Biochemist: A phenylalanine on a helix, with a tyrosine and a methionine nearby, marks this site on a PsbP C-terminal domain-containing protein from Methanobrevibacter. The binder is a nanobody, numbered sequentially rather than by an antibody scheme.

The target is: MKTFNTGKITFEYPIEWDVEKADILSNPDCIATLSKGQDNLINAVMFPTATNLDDYKIFMEDAITDDGGVIIASDFIQIAGKDAIKLHANMDTPEINFDIHTYVFIEKGDIYIFELRTLDISGESEREFKNIVSTFEILK

The starting nanobody is: QLQLVESGGGLVQAGGSMRLSCAASGTLEYRDVGWHRQAPGKQRELVAKILSTRTDYDDSVKGRFTISRDNTKNTVYLQMNSLKVEDTAVYYCAAAVPFLGGKEYWGQGTQVTVSS

Folding the sequences together gives this model.
Amino acid sequence: MKTFNTGKITFEYPIEWDVEKADILSNPDCIATLSKGQDNLINAVMFPTATNLDDYKIFMEDAITDDGGVIIASDFIQIAGKDAIKLHANMDTPEINFDIHTYVFIEKGDIYIFELRTLDISGESEREFKNIVSTFEILK
Amino acid sequence: QLQLVESGGGLVQAGGSMRLSCAASGTLEYRDVGWHRQAPGKQRELVAKILSTRTDYDDSVKGRFTISRDNTKNTVYLQMNSLKVEDTAVYYCAAAVPFLGGKEYWGQGTQVTVSS
């Protein structure tokens, strides 16, 4: 396991995942991008918010459905010792069919969104992603 | 599918003001919404964006342009003051979410022409 640390957040990830160089100048909201092969991409973003998990979950569900996605599961859970949204959807576009797994946290006026996009149907990448997110800590 | 329609463009004299509107077919409240512009022969550039409570501006428009959102009308505005000839461009509205791989939706654009 390797540690990712921005001075504001930390999480741990398996050695098989590569940390991509984040272009913070182009996207100041992005705090991490990780990949495993060409089939798996994790993005983490953070920005200030006045919303709450209840309202944001409704918005996410509506946005995914409006974009033609199929929601497979959408729940409030506890992970990493924090309240979170856990959402699983399938996106079927003309180019590609892929799954999205998303965890959303809101803590002290900041929103944190971890998203896995994956072609892996075995469940291994989803399990690894859950393990990564379970180590998430905010360093304030 | 979210649809965006820009309006409010036209001809204005330098030093004047104009307000652009971006009306959406769905909520913009939680979306990353930006105004971009493309002058003839130039690349499209980000002018202003709004996400949650944060706004960001290109240096060339700071202090002159203001982005704002009216969630009850599903509309984002660009108030343009102290207009200059170099502000002449087609202005486009774009919206995205910080999930779904950052998929973007674009309007058709509205022409702004600033005469000297």
């Amino acid at each position: 396991m390797k540690t990712f640390n921005t001075g504001k957040i930390t999480f741990e990830y398996p050695i098989e995942w590569d940390v991509e160089k984040a272009d913070i100048l182009s996207n100041p909201d992005c705090i991490a991008t990780l990949s495993k092969g060409q089939d798996n991409l994790i993005n983490a973003v953070m920005f200030p918010t006045a919303t709450n998990l209840d309202d944001y979950k409704i918005f996410m569900e509506d946005a995914i459905t409006d974009d033609g996605g199929v929601i497979i599961a959408s729940d409030f859970i506890q992970i990493a010792g924090k309240d979170a949204i856990k959402l699983h959807a399938n996106m079927d576009t003309p180019e590609i069919n892929f799954d999205i797994h998303t965890y959303v946290f809101i803590e002290k006026g900041d929103i944190y969104i971890f998203e896995l996009r994956t072609l892996d149907i075995s469940g291994e990448s989803e399990r690894e992603f859950k393990n990564i997110v379970s180590t998430f800590e905010i360093l304030k | 599918q979210l649809q965006l329609v820009e309006s409010g463009g036209g001809l204005v004299q330098a030093g004047g003001s104009m307000r652009l509107s971006c009306a959406a077919s769905g909520t913009l409240e939680y979306r990353d919404v930006g105004w971009h512009r493309q002058a003839p022969g130039k690349q499209r550039e980000l002018v202003a964006k709004i996400l949650s409570t944060r706004t960001d501006y290109d240096d060339s428009v700071k202090g002159r342009f203001t982005i704002s959102r009216d969630n009850t009308k599903n509309t984002v505005y660009l108030q343009m003051n102290s207009l200059k000839v170099e502000d002449t461009a087609v202005y486009y509205c774009a919206a995205a979410v910080p999930f779904l791989g950052g998929k973007e939706y674009w309007g058709q654009g509205t022409q702004v022409t600033v005469s000297s």

How do they meet?

Structural biologist: That phenylalanine, target F59, touches the binder's CDR1 and CDR3 loops. CDR2 meets target F47 and D29, and CDR3 also reaches target D67. Every structure and outcome here is computed, with no binding measurement behind it.

Biochemist: What comes of R to N at position 31 in CDR1, with F to E at position 99 in CDR3?

Structural biologist: That candidate is a far poorer predicted binder, with no reliable placement. Binder R31 originally rests against target F59, and binder F99 against target Y56, F59, M60 and A63. A carboxylate probably suits that hydrophobic patch badly, though either mutation could be responsible.

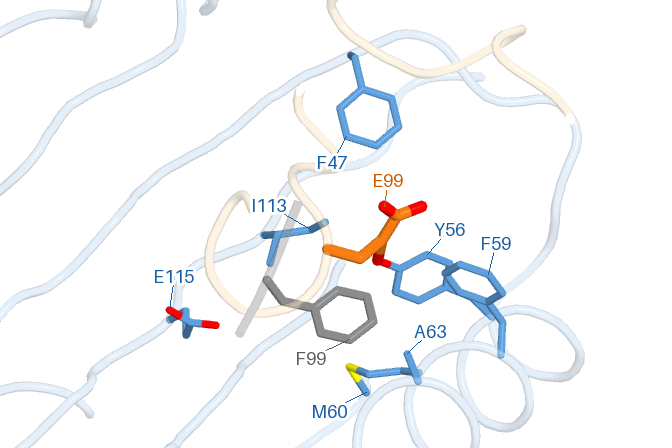
F to E at position 99 near target Y56, F59 and M60, with the old side chain gray, the new one orange and target residues blue. Each close-up shows one of several predicted models, with close polar atoms joined by dashes; the description keeps to bonds found in a majority of the models.

Biochemist: And P to I at position 98, in CDR3?

Structural biologist: The score is essentially unchanged, so proline stays. Isoleucine touches target V45 instead of F47 and I113, apparently an even exchange of nonpolar contacts.

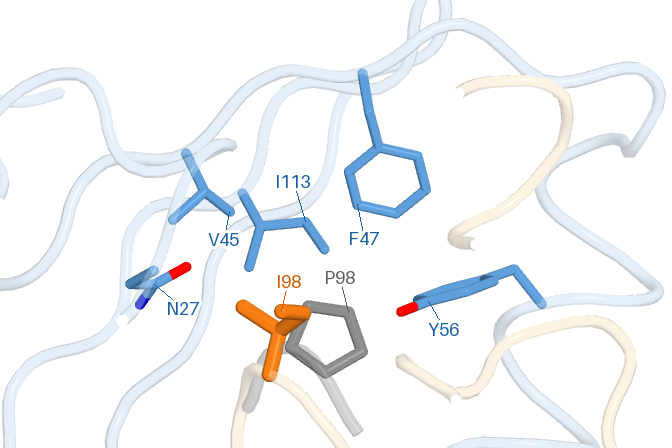
P to I at position 98, with target V45, F47 and I113.

Biochemist: How about Y to L at position 30 in CDR1, plus S to K at position 52 in CDR2?

Structural biologist: The pair is far inferior by the score and yields no trustworthy arrangement. Binder Y30 hydrogen-bonds to target T51 and lies against Y56 and F59, while binder S52 bonds to the target's P48 backbone. Losing the ring or crowding in a long lysine could each be costly.

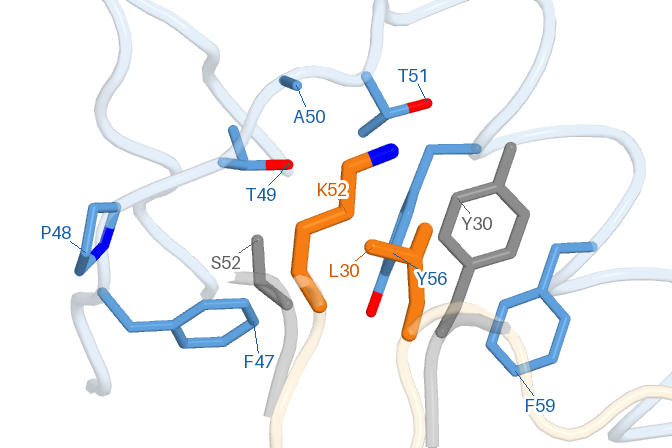
Y to L at position 30 and S to K at position 52, laid onto the earlier pose beside target P48, T51 and F59.

Biochemist: What does L to V at position 100, in CDR3, do?

Structural biologist: The modelled interface improves greatly, making this the best design so far. Leucine contacts target A63, I64 and M91, whereas valine sits against target strand residues F98, I100, E115 and R117, keeping the backbone hydrogen bond to E115. The shorter, beta-branched side chain seems to fit those strands well.

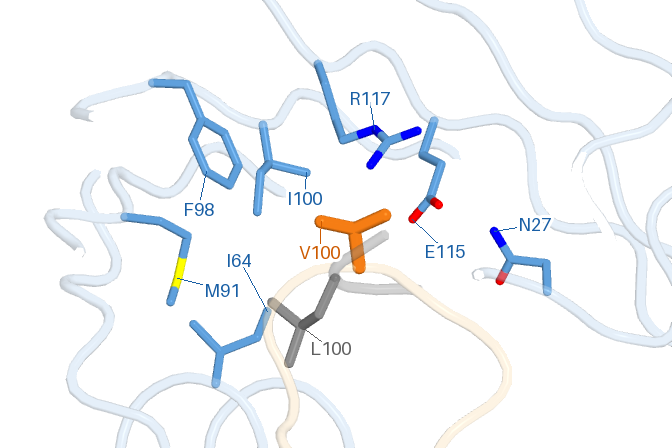
L to V at position 100, among target F98, I100, E115 and R117.

Biochemist: Within CDR2, what about S to N at position 52 and R to G at position 54?

Structural biologist: They are predicted to destabilize the complex severely, leaving its geometry uncertain. Glycine cannot keep the arginine's salt bridge to target D29, and asparagine may not reproduce the serine's bond to target P48.

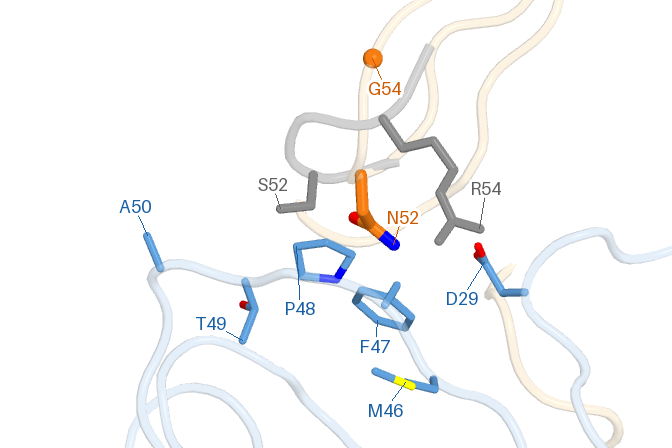
S to N at position 52 and R to G at position 54, near target D29 and P48.

Biochemist: And D to R at position 32, in CDR1?

Structural biologist: It is far inferior by the score. The aspartate has no consistent partner, while arginine gains a hydrogen bond to target N27 and a salt bridge to D29. However, CDR3 loses packing against target A63, F98 and E115, which may outweigh the attractive charge pairing.

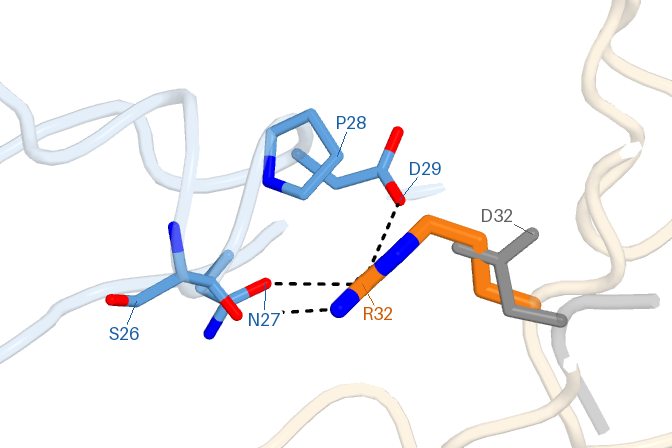
D to R at position 32, beside target N27 and D29.

Biochemist: What follows from Y to V at position 30 with P to Y at position 98?

Structural biologist: Predicted binding is much poorer, and no dependable pose emerges. Valine lacks the ring and hydroxyl that engage target T51, Y56 and F59, and tyrosine may be too bulky where proline meets target F47.

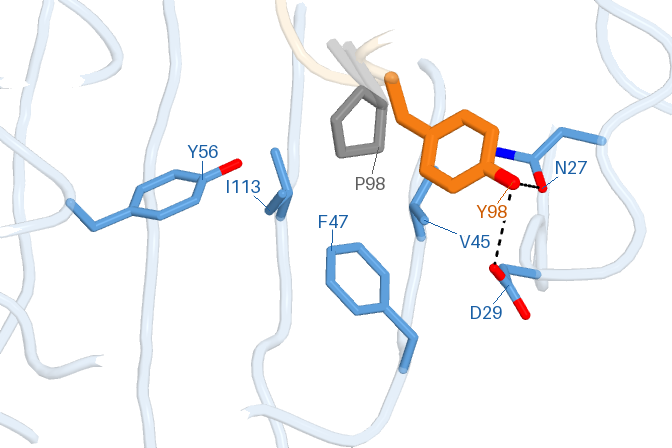
P to Y at position 98, near target V45, F47 and Y56.

Biochemist: What about just Y to F at position 30?

Structural biologist: The modelled interface deteriorates sharply. The ring still touches target T51, Y56 and F59, but the hydrogen bond to T51 disappears, and binder F99 leaves target A63. The hydroxyl appears to help anchor this pose.

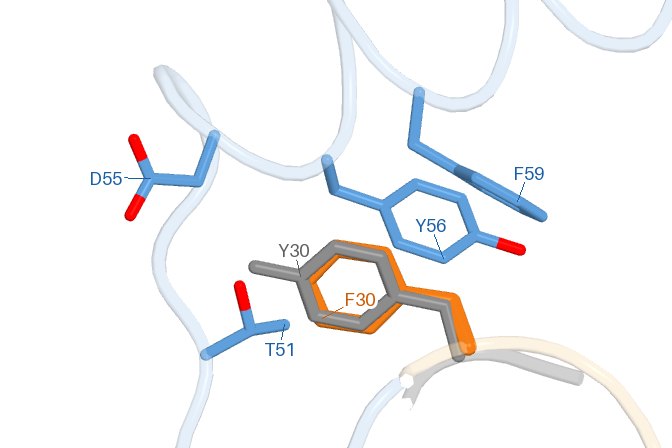
Y to F at position 30, with target T51, Y56 and F59.

Biochemist: In CDR3, how do P to S at position 98 and G to S at position 101 fare?

Structural biologist: They make a far poorer predicted binder. Position 98 loses target F47, while S101 hydrogen-bonds to target D67, which glycine only grazes. The binder moves, and its F99 gives up target Y56, F59 and M60, probably more than a polar bond can repay.

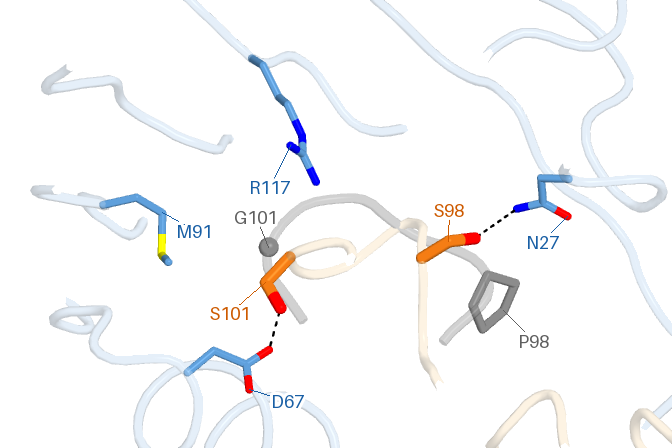
P to S at position 98 and G to S at position 101 near target D67 and M91, with the old binder laid onto the new pose.

Biochemist: And Y to M at position 30 with V to W at position 100?

Structural biologist: Strong destabilization is predicted. Methionine keeps the tyrosine's neighbours but not its bond to target T51. Tryptophan reaches target I64 and adds a backbone bond to R117, yet loses target F98, while binder F99 loses target F59 and A63. The extra bulk may displace the loop.

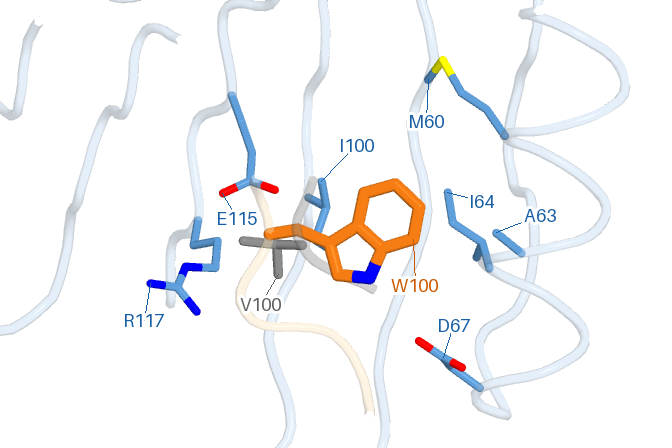
V to W at position 100, among target I64, I100, E115 and R117.

Biochemist: What happens with D to S at position 56, in CDR2?

Structural biologist: By the score, it is far inferior. Neither residue holds a steady contact, so nothing local explains this. Elsewhere, binder R31 and P98 lose packing, and binder F99 trades target Y56 for N43 and V45.

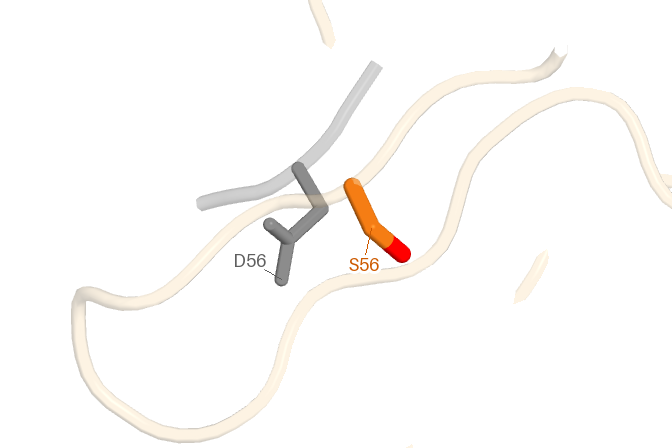
D to S at position 56, with no target residue close enough to draw.

Biochemist: How about P to L at position 98 and K to S at position 103, both in CDR3?

Structural biologist: The modelled interface deteriorates greatly. In a shifted pose, leucine meets target F59, M60 and I64 in place of F47, and serine drops the lysine's contacts with target D67. Binder R31 and V97 also leave target F59. Removing a positive charge near an aspartate may contribute.

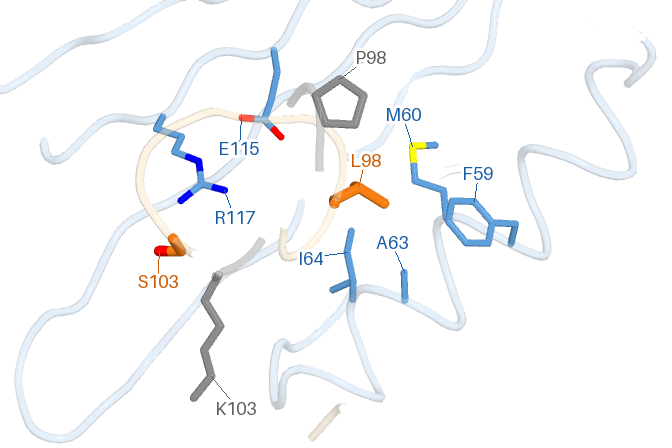
P to L at position 98 and K to S at position 103 near target F59, M60 and I64, with the old binder laid onto the new pose.

Biochemist: What if D to S at position 56 comes with V to P at position 97, in CDR3?

Structural biologist: Together they are predicted to stabilize the complex, and both join V100 in the best design so far. S56 still has no steady partner, and proline only brushes target D67, whereas valine touches target F59. The binder repositions, moving its P98 from target F47 onto F59 and M60. Since the serine alone is unfavorable, proline seems to make the difference, perhaps by stiffening CDR3.

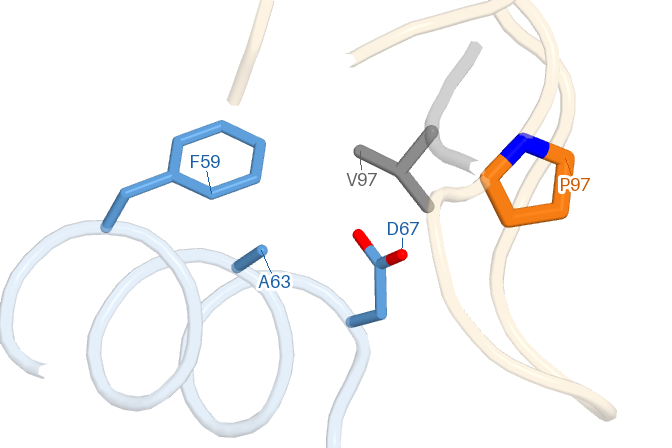
V to P at position 97, near target F59, A63 and D67.

Biochemist: From there, what about Y to F at position 30 with R to N at position 54?

Structural biologist: This candidate is a better predicted binder and becomes the best design so far. Binder F30 loses the bond to target T51 but adds target F47, and binder E29 gains a bond to target T49. Asparagine hydrogen-bonds to target D29, giving up the arginine's salt bridge and bonds to the target backbone, but also its closeness to positively charged target K8. That relief, or the altered pose, may explain why phenylalanine is now acceptable.

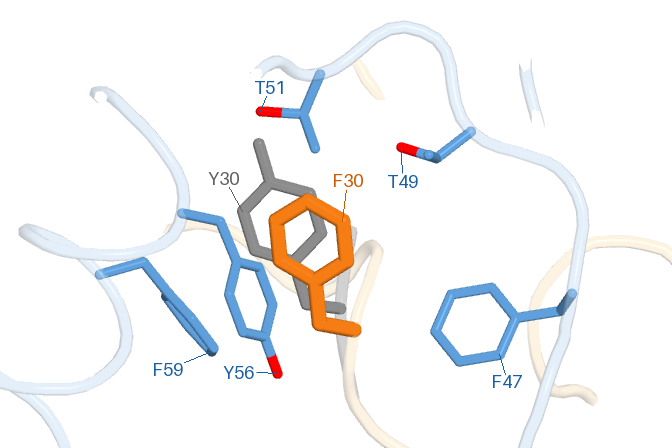
Y to F at position 30, among target F47, T51, Y56 and F59.

Biochemist: And K to Y at position 49 in CDR2, with P to K at position 97?

Structural biologist: The result is far inferior by the score, and the binder cannot be placed with confidence. Neither original residue touches the target much, so an effect on loop shape is plausible but unproven.

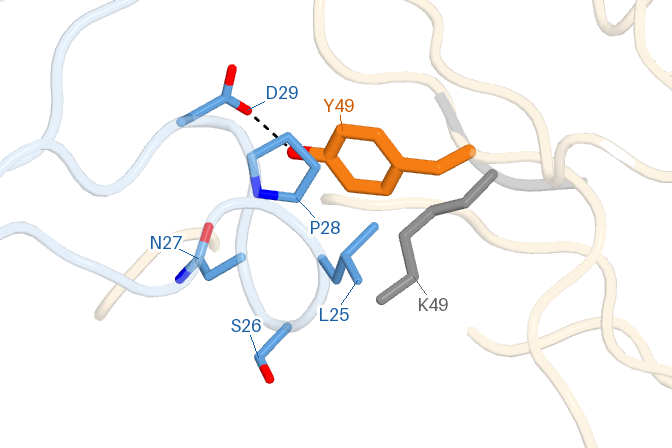
K to Y at position 49, near target N27, P28 and D29.

Biochemist: What comes of F to M at position 30, with Y to R at position 105 in CDR3?

Structural biologist: Predicted binding is poorer. Methionine loses target F47, while arginine replaces the tyrosine's hydrogen bond and packing at target D67 with a salt bridge. Either ring may supply a fit that a flexible chain lacks.

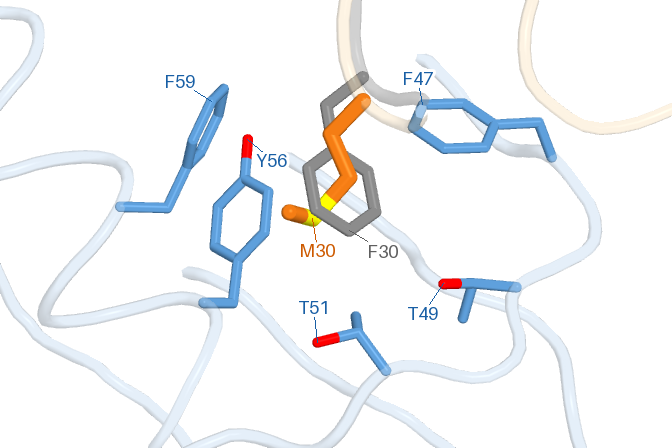
F to M at position 30, with target F47, Y56 and F59.

Biochemist: Which design is best overall?

Structural biologist: The one carrying F30, N54, S56, P97 and V100, a far better predicted binder than the start, with a confidently modelled interface.

Its sequence is: QLQLVESGGGLVQAGGSMRLSCAASGTLEFRDVGWHRQAPGKQRELVAKILSTNTSYDDSVKGRFTISRDNTKNTVYLQMNSLKVEDTAVYYCAAAPPFVGGKEYWGQGTQVTVSS

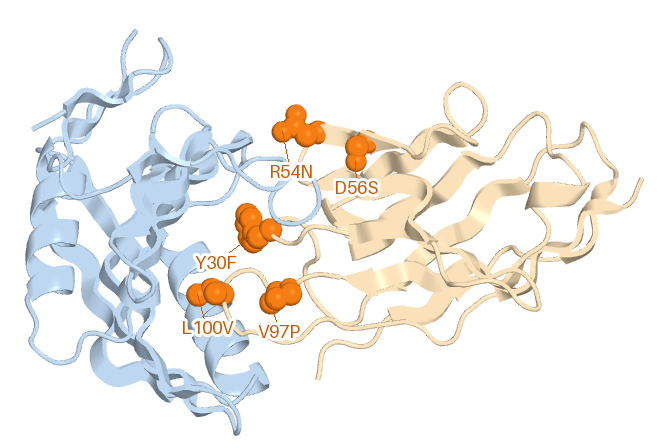
The whole final complex, with the target pale blue, the binder pale orange and side chains that differ from the start as orange spheres.

Biochemist: So what does this target want from a binder?

Structural biologist: The predictions favor a hydrophobic core. An aromatic ring at binder position 30 meets target F47, Y56 and F59, while binder P98 and F99 cover the target helix around M60 and A63, apparently helped by proline at 97. A compact valine at binder position 100 fits the target's strands, with a backbone bond to E115.

Around that core, they favor modest polar side chains: binder S52 for the target's P48 backbone and binder N54 for target D29. Binder K103 and Y105 hold target D67. Several of these preferences rest on paired mutations, and tyrosine versus phenylalanine at 30 depends on the rest of the design.

They disfavor candidates with charge at binder position 99, a nonaromatic residue at 30, or more bulk at 52 or 100, and those that gain a polar bond at the expense of CDR3 packing.